# Reshaping a nanobody against ribosomal protein uL23

The target was bacterial uL23, a protein of the large ribosomal subunit. The site combined an extended stretch near its N terminus, the end of a helix with the following loop, and the C-terminal tail.

Target sequence: MQLHDVLIRPVITEKSTKLMEENKYTFRVPLTANKVQIRQAVEKIFNVKVEKVATIRVLGKTKRMGRTQGKRSDYKKAIVTLKAGESITLFEGV

Starting nanobody: QVQLQESGGGLVQAGGSLRLSCATSTHLSNIVQVAWFRQAPGKEREFVAVLYLYSDSADYANSVKNRFTISRDNAKNTVYLQMNSLKPEDTAVYYCAAELPPDRRGRRPAEVNWGQGTQVTVSS

The predicted pose of the binder on its target:
Amino acid sequence: MQLHDVLIRPVITEKSTKLMEENKYTFRVPLTANKVQIRQAVEKIFNVKVEKVATIRVLGKTKRMGRTQGKRSDYKKAIVTLKAGESITLFEGV
Amino acid sequence: QVQLQESGGGLVQAGGSLRLSCATSTHLSNIVQVAWFRQAPGKEREFVAVLYLYSDSADYANSVKNRFTISRDNAKNTVYLQMNSLKPEDTAVYYCAAELPPDRRGRRPAEVNWGQGTQVTVSS
């Protein structure tokens, strides 16, 4: 998996916004991405140092496939803790 | 340092379409994300859409979802906002903003660069 295939988009919710107060940033990543790949992608794309990566698999909302629009059901979230003094700027989608 | 130039604004009737352009002075591969914001008179600037250039994924404000589409043309170093089914409440000055990662030569962290804006006016 190439570096630019690892981070899909930030996840911005009430919970993830609260985590940013603890220097933790949440991203949507492919199900096949591992913690090493995620660390490398965040460090390279944002030019920051990562302390820790945690991953969570999220099952999609629509399970029974309609053939109308090809839906993506499952994804993985990564919660990335940055080292002290590092930060990431995100544009809010609210 | 990086310059952004919006264009494509104008006067359009409700239900009409416009395409805004945000030309950047650097290759889009140097940019983390590009967003569009808008500001109507007497209101605060509000988020419209963002394109995450590392993945081509996009996000939209609920008020414009399914009407606006953000996209890019790497050859022209340009990000677009296609605005369809325009409503009078879409009337605003539209700004693009780009975030670049910190300069590896020890410069300060990521910086957000703003364009000067382009007026969109949607008449009834």

All structures and effects on binding described here were computed, not measured. Numbering is sequential along each chain and follows no antibody scheme.

In the starting design, the first running best, the binder's CDR2 loop lay along target residues Leu7 to Pro10, and its CDR3 reached target Asn47 and Thr89. Side chains from CDR1, CDR3 and the framework surrounded target Phe91.

## Trial 1: P102F

With P102F introduced in CDR3, the predicted affinity for the target fell sharply. Binder Pro102 had rested against target Asn47 and hydrogen-bonded to it through the backbone, whereas the variant could not be placed reliably. An aromatic ring may have been too bulky for so close an approach, and the replacement was dropped.

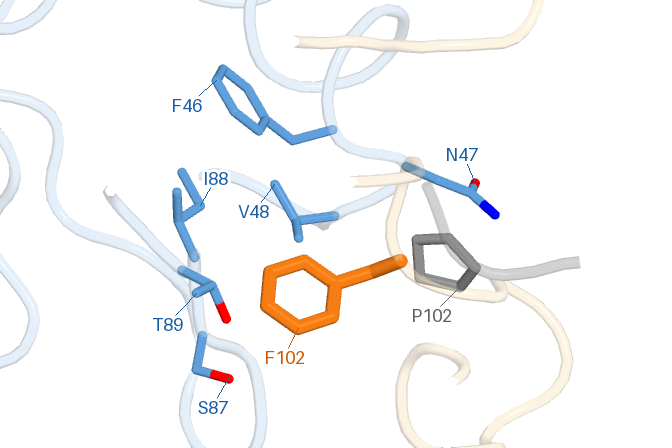
P102F overlaid on the earlier pose, with the old side chain gray, the new one orange, and target residues including Phe46 and Asn47 blue. Here and below, any dashes link polar atoms that lie close in one sampled model; a bond that most other predictions lack is treated as absent in the text.

## Trial 2: Q33T, S55L, P101H

The predicted affinity for Q33T, S55L and P101H together was severely compromised. Binder Gln33 in CDR1 and Ser55 in CDR2 had hydrogen-bonded to the target backbone at Thr89 and Ile8, respectively, while Pro101 in CDR3 grazed the target's helix end. No dependable binding mode emerged. Leucine lacks serine's hydroxyl, but any of these replacements could have been responsible, and none was kept.

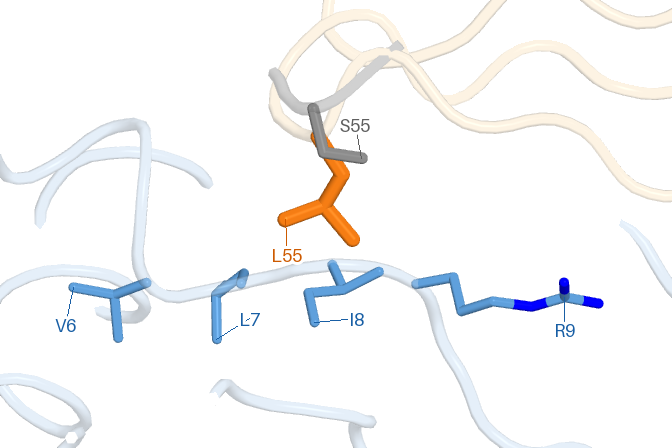
S55L overlaid on the earlier pose, beside target Val6 to Arg9.

## Trial 3: V50A

Modelled binding by the V50A variant trailed far behind that of the running best. Binder Val50 in CDR2 had only brushed target Phe91, so its contacts hardly explained why the variant's placement became uncertain. The branched side chain perhaps supported the pocket around that ring. Valine stayed.

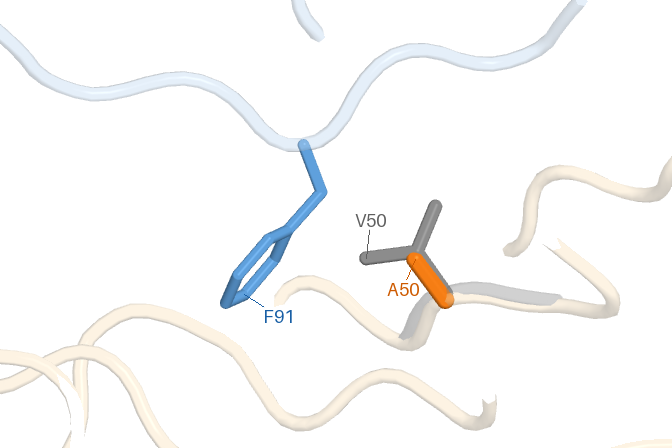
V50A overlaid on the earlier pose, near target Phe91.

## Trial 4: P102A

There was reason to expect that P102A made binding stronger. Binder Ala102 preserved the contacts with target Asn47 and added a backbone-to-backbone hydrogen bond with target Phe46. Unlike proline, alanine has a backbone NH to donate, and its small size may explain why it succeeded where phenylalanine had not. Elsewhere, binder Arg104 settled against target Lys49 despite their like charges, and binder Ala58 lost its backbone bond to target Arg9. This variant became the running best.

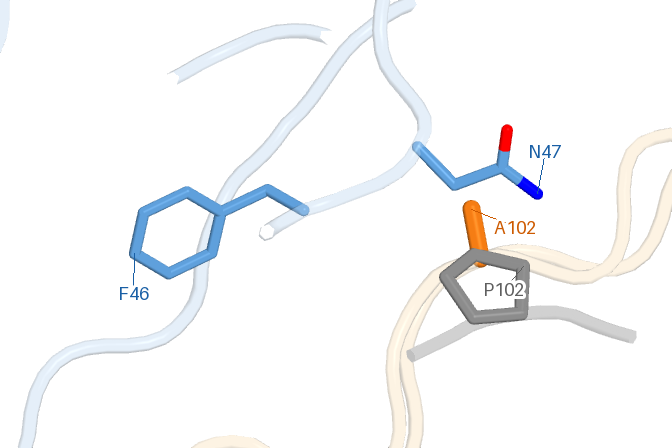
P102A with target Phe46 and Asn47.

## Trial 5: D59Q, D103L, R104W

With D59Q, D103L and R104W introduced, computed affinity dropped steeply. Binder Asp59 had formed a salt bridge with target Arg9, and binder Asp103 had made only glancing contact. Binder Arg104 had hydrogen-bonded to target Asn47 and paired with target Glu86. Removing those complementary charges may explain why no credible complex was found. The running best stood.

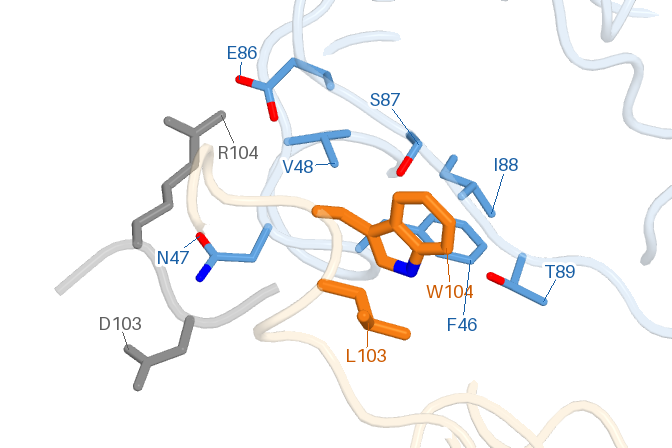
R104W and D103L overlaid on the earlier pose, near target Asn47, Val48 and Glu86.

## Trial 6: V32M, S57L, A58E, A110K

For V32M, S57L, A58E and A110K, expected affinity was badly compromised. Binder Val32 in CDR1 had nestled against target Ile45 and Phe46, while the other positions skimmed target Ile8, Arg9 or Ser87. Every replacement added bulk, so crowding was plausible, but the variant's position was too uncertain to tell. All were discarded.

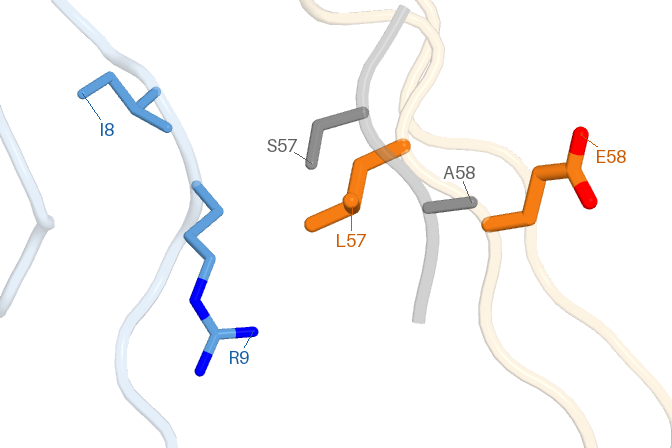
S57L and A58E with target Ile8 and Arg9.

## Trial 7: Q33S, E99S, A110G, E111S

Predicted binding by the variant carrying Q33S, E99S, A110G and E111S resembled that of the running best. Binder Ser33 lost glutamine's hydrogen bond to the backbone of target Thr89, while Ser99 preserved glutamate's. At that same threonine, binder Gly110 gained a backbone hydrogen bond, Ser111 made faint contact, and Val112 lost its packing. Gains and losses may have cancelled, and the set was not adopted.

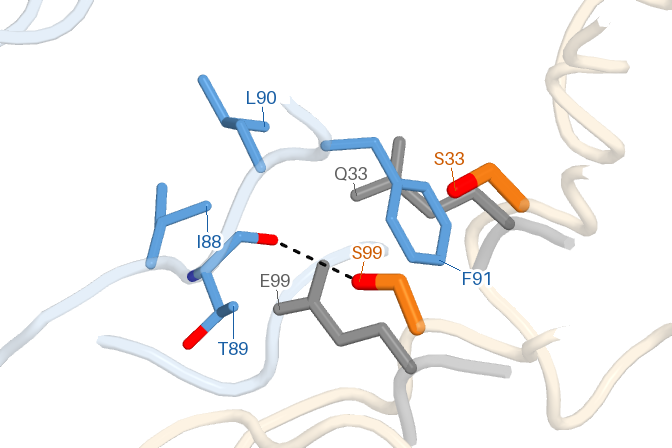
E99S and Q33S with target Ile88 to Phe91.

## Trial 8: Q33E, Y52T, Y54F, R104K

Together, Q33E, Y52T, Y54F and R104K were expected to make binding much weaker. Binder Tyr52 had covered target Arg9 and Pro10, and binder Tyr54 had covered target Leu7 and Ile45. Threonine offers less surface than tyrosine, glutamate cannot donate glutamine's hydrogen bond, and lysine has fewer donors than arginine. Without a trustworthy model of the complex, these remained possible causes only. Nothing was carried forward.

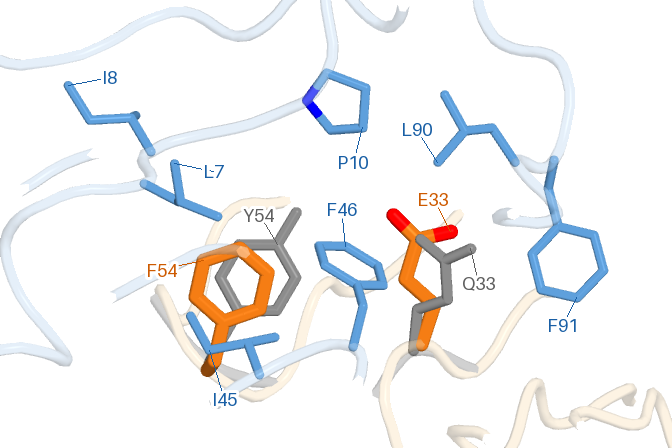
Y54F and Q33E overlaid on the earlier pose, near target Leu7, Ile45 and Phe91.

## Trial 9: S57P

With S57P introduced, predicted affinity fell a long way. Binder Ser57 had lain at the fringe of target Ile8 and Arg9, and the variant found no convincing fit. Since little direct contact was at stake, proline may have distorted CDR2 by restricting its backbone. Serine was retained.

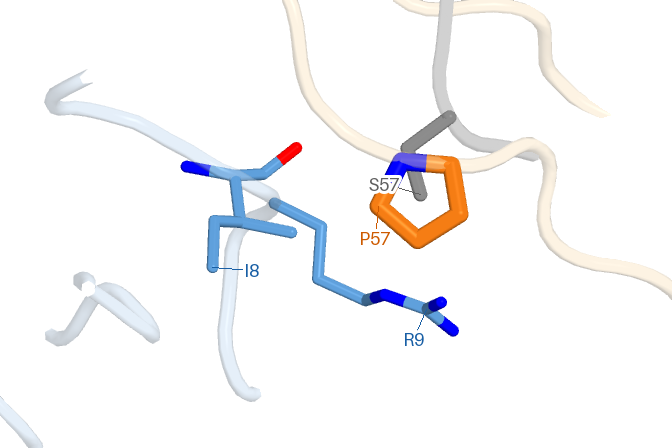
S57P overlaid on the earlier pose, beside target Ile8 and Arg9.

## Trial 10: Q33A, E99S, R105E, V112I

Computed affinity for Q33A, E99S, R105E and V112I was improved. Binder Ala33, Ser99 and Ile112 all stayed against target Phe91. Ser99 maintained a hydrogen bond to the backbone of target Thr89, which Ala33 gave up, and binder position 105 made no lasting contact before or after.

The larger isoleucine may have fitted the ring's surroundings better, but the contacts did not explain the gain. Indeed, binder Phe47 left target Glu92 and Gly93, and binder Ala102 lost its bond to target Phe46. The whole set entered the running best.

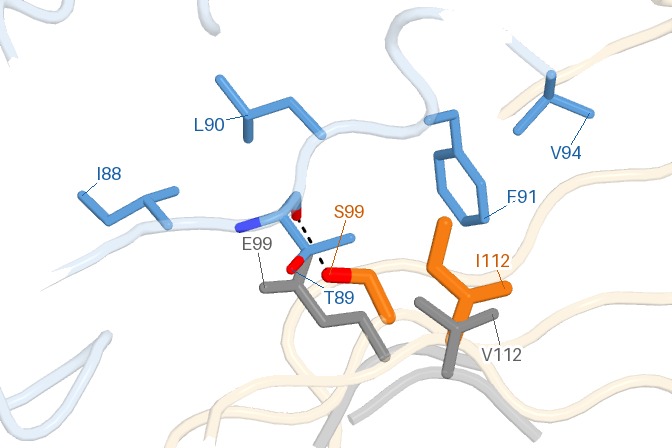
E99S and V112I with target Thr89, Phe91 and Val94.

## Trial 11: A35F, A58D, S99N, A102T

With A35F, A58D, S99N and A102T, modelled binding lagged far behind that of the running best. Binder Ala35 and Ser99 had flanked target Phe91, Ala58 had grazed target Arg9, and Ala102 had bonded to target Asn47. Larger side chains may have overfilled these spaces, though no reliable structure was available to show it. The set was rejected.

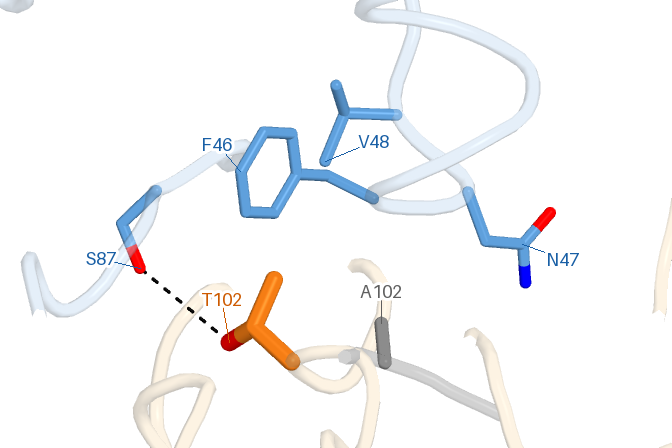
A102T with target Phe46, Asn47, Val48 and Ser87.

## Trial 12: Y52I, A58G, D59S, I112L

There was reason to expect that Y52I, A58G, D59S and I112L weakened binding greatly. Binder Tyr52 and Asp59 had leaned on target Arg9, with Ala58 nearby, and binder Ile112 had met target Thr89 and Phe91. The variant's orientation was unresolved, possibly because the arginine lost both aromatic and acidic partners. The running best was unchanged.

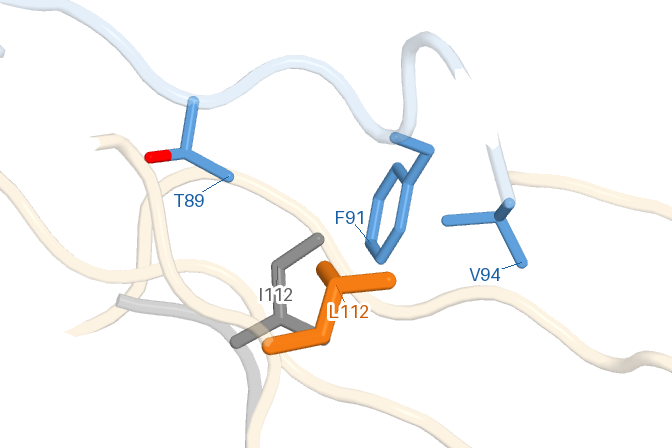
I112L overlaid on the earlier pose, near target Thr89, Phe91 and Val94.

## Trial 13: S55Y, D59I, A97W

With S55Y, D59I and A97W introduced, predicted affinity plunged. Binder Ser55 had bonded to the backbone of target Ile8, Asp59 had touched target Arg9, and Ala97 had sat against target Phe91. No persuasive complex remained. Lost polar partners or a tryptophan crowding the pocket could have been the cause, and the variant was set aside.

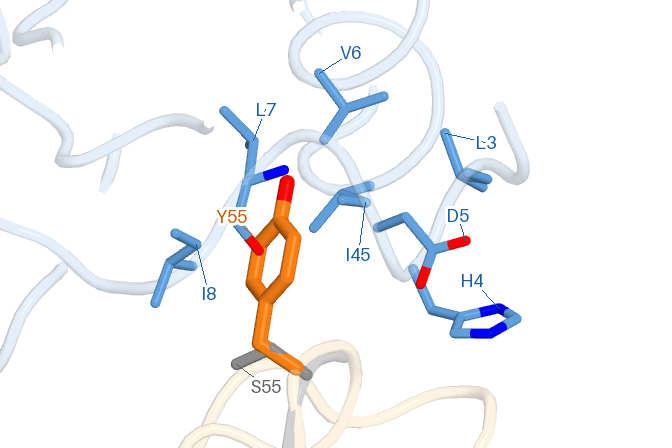
S55Y overlaid on the earlier pose, near target Leu3 to Ile8 and Ile45.

## Trial 14: A35K, Y54F, S99G

For A35K, Y54F and S99G, modelled affinity was heavily compromised. Binder Lys35 added a hydrogen bond to the backbone of target Phe91, Phe54 added contact with target Arg9, and Arg104 bonded to target Asn47. However, binder Gly99 lost serine's bond to target Thr89 and scarcely reached target Phe91, which also lost its packing against binder Phe37 and Val50. A disrupted pocket may have outweighed the new bonds. These replacements were not kept.

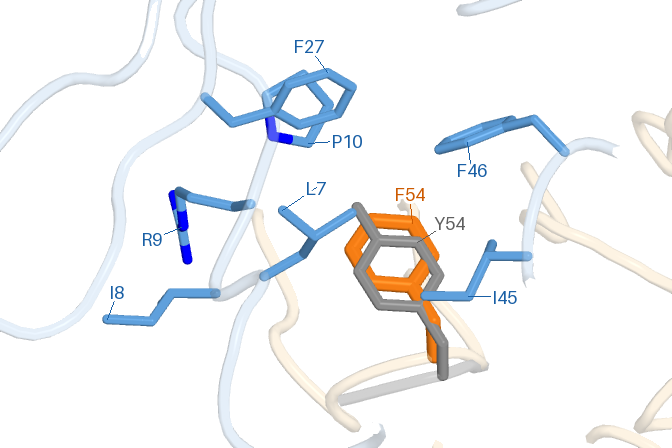
Y54F with target residues including Leu7, Arg9 and Ile45.

## Trial 15: A33S, A58T, A110G

Predicted binding by the variant carrying A33S, A58T and A110G surpassed that of the running best. Binder Thr58 and Gly110 turned marginal contacts into hydrogen bonds from their backbones to target Arg9 and Thr89, respectively, while Ser33 eased away from target Phe91. Binder Val32 regained contact with target Ile45, Phe47 with target Gly93, and Ala102 its backbone bond with target Phe46. This spread suggested a better overall seating, with no single replacement isolated as the cause. The variant became the running best.

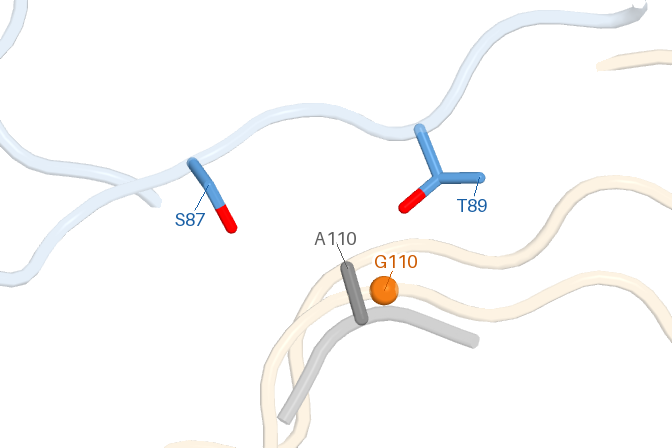
A110G with target Ser87 and Thr89.

## Trial 16: S33P, D59N, S99W, R104G

The combination of S33P, D59N, S99W and R104G was expected to make binding far weaker. It removed the binder charges paired with target Arg9 and Glu86, and put proline and bulky tryptophan at positions beside target Phe91. Any of these changes might explain the lack of a well-defined complex, and none was retained.

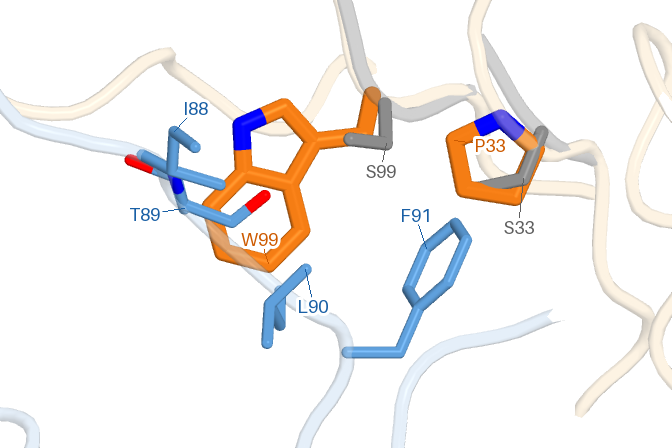
S99W and S33P overlaid on the earlier pose, beside target Ile88 to Phe91.

## What the target wants from a binder

The best design came from trial 15 and was predicted to bind far better than the start. It carried Q33S, A58T, E99S, P102A, R105E, A110G and V112I.

Final nanobody: QVQLQESGGGLVQAGGSLRLSCATSTHLSNIVSVAWFRQAPGKEREFVAVLYLYSDSTDYANSVKNRFTISRDNAKNTVYLQMNSLKPEDTAVYYCAASLPADREGRRPGEINWGQGTQVTVSS

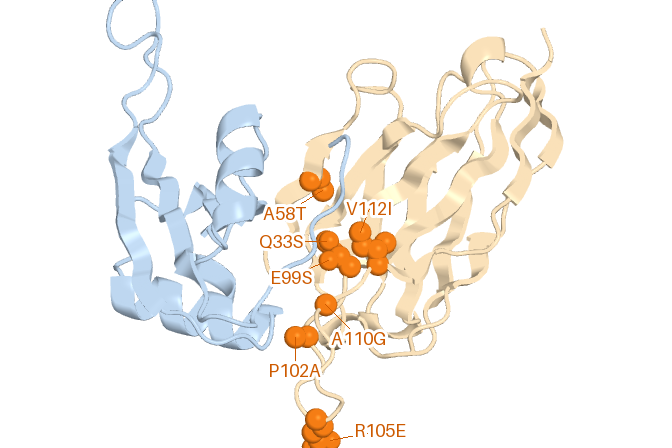
The final complex, with the target pale blue, the binder pale orange, and side chains that differ from the start as orange spheres.

The predictions favored a largely nonpolar pocket for target Phe91, built from binder Ala35, Phe37, Val50, Ala97 and Ile112, with Ser99 and the Gly110 backbone hydrogen-bonding to target Thr89. Along target Leu7 to Pro10, they favored the binder's aromatic Tyr52 and Tyr54, small polar Ser55, and acidic Asp59 opposite target Arg9. Near the target's helix end, they favored hydrophobic binder Val32, a small residue with a free backbone NH at 102, and Arg104 reaching target Glu86.

Single replacements argued against phenylalanine at binder position 102, alanine at 50 and proline at 57. Less certainly, since the evidence came from combined replacements, the predictions disfavored crowding the pocket, placing lysine in it, or removing the binder's salt-bridging charges.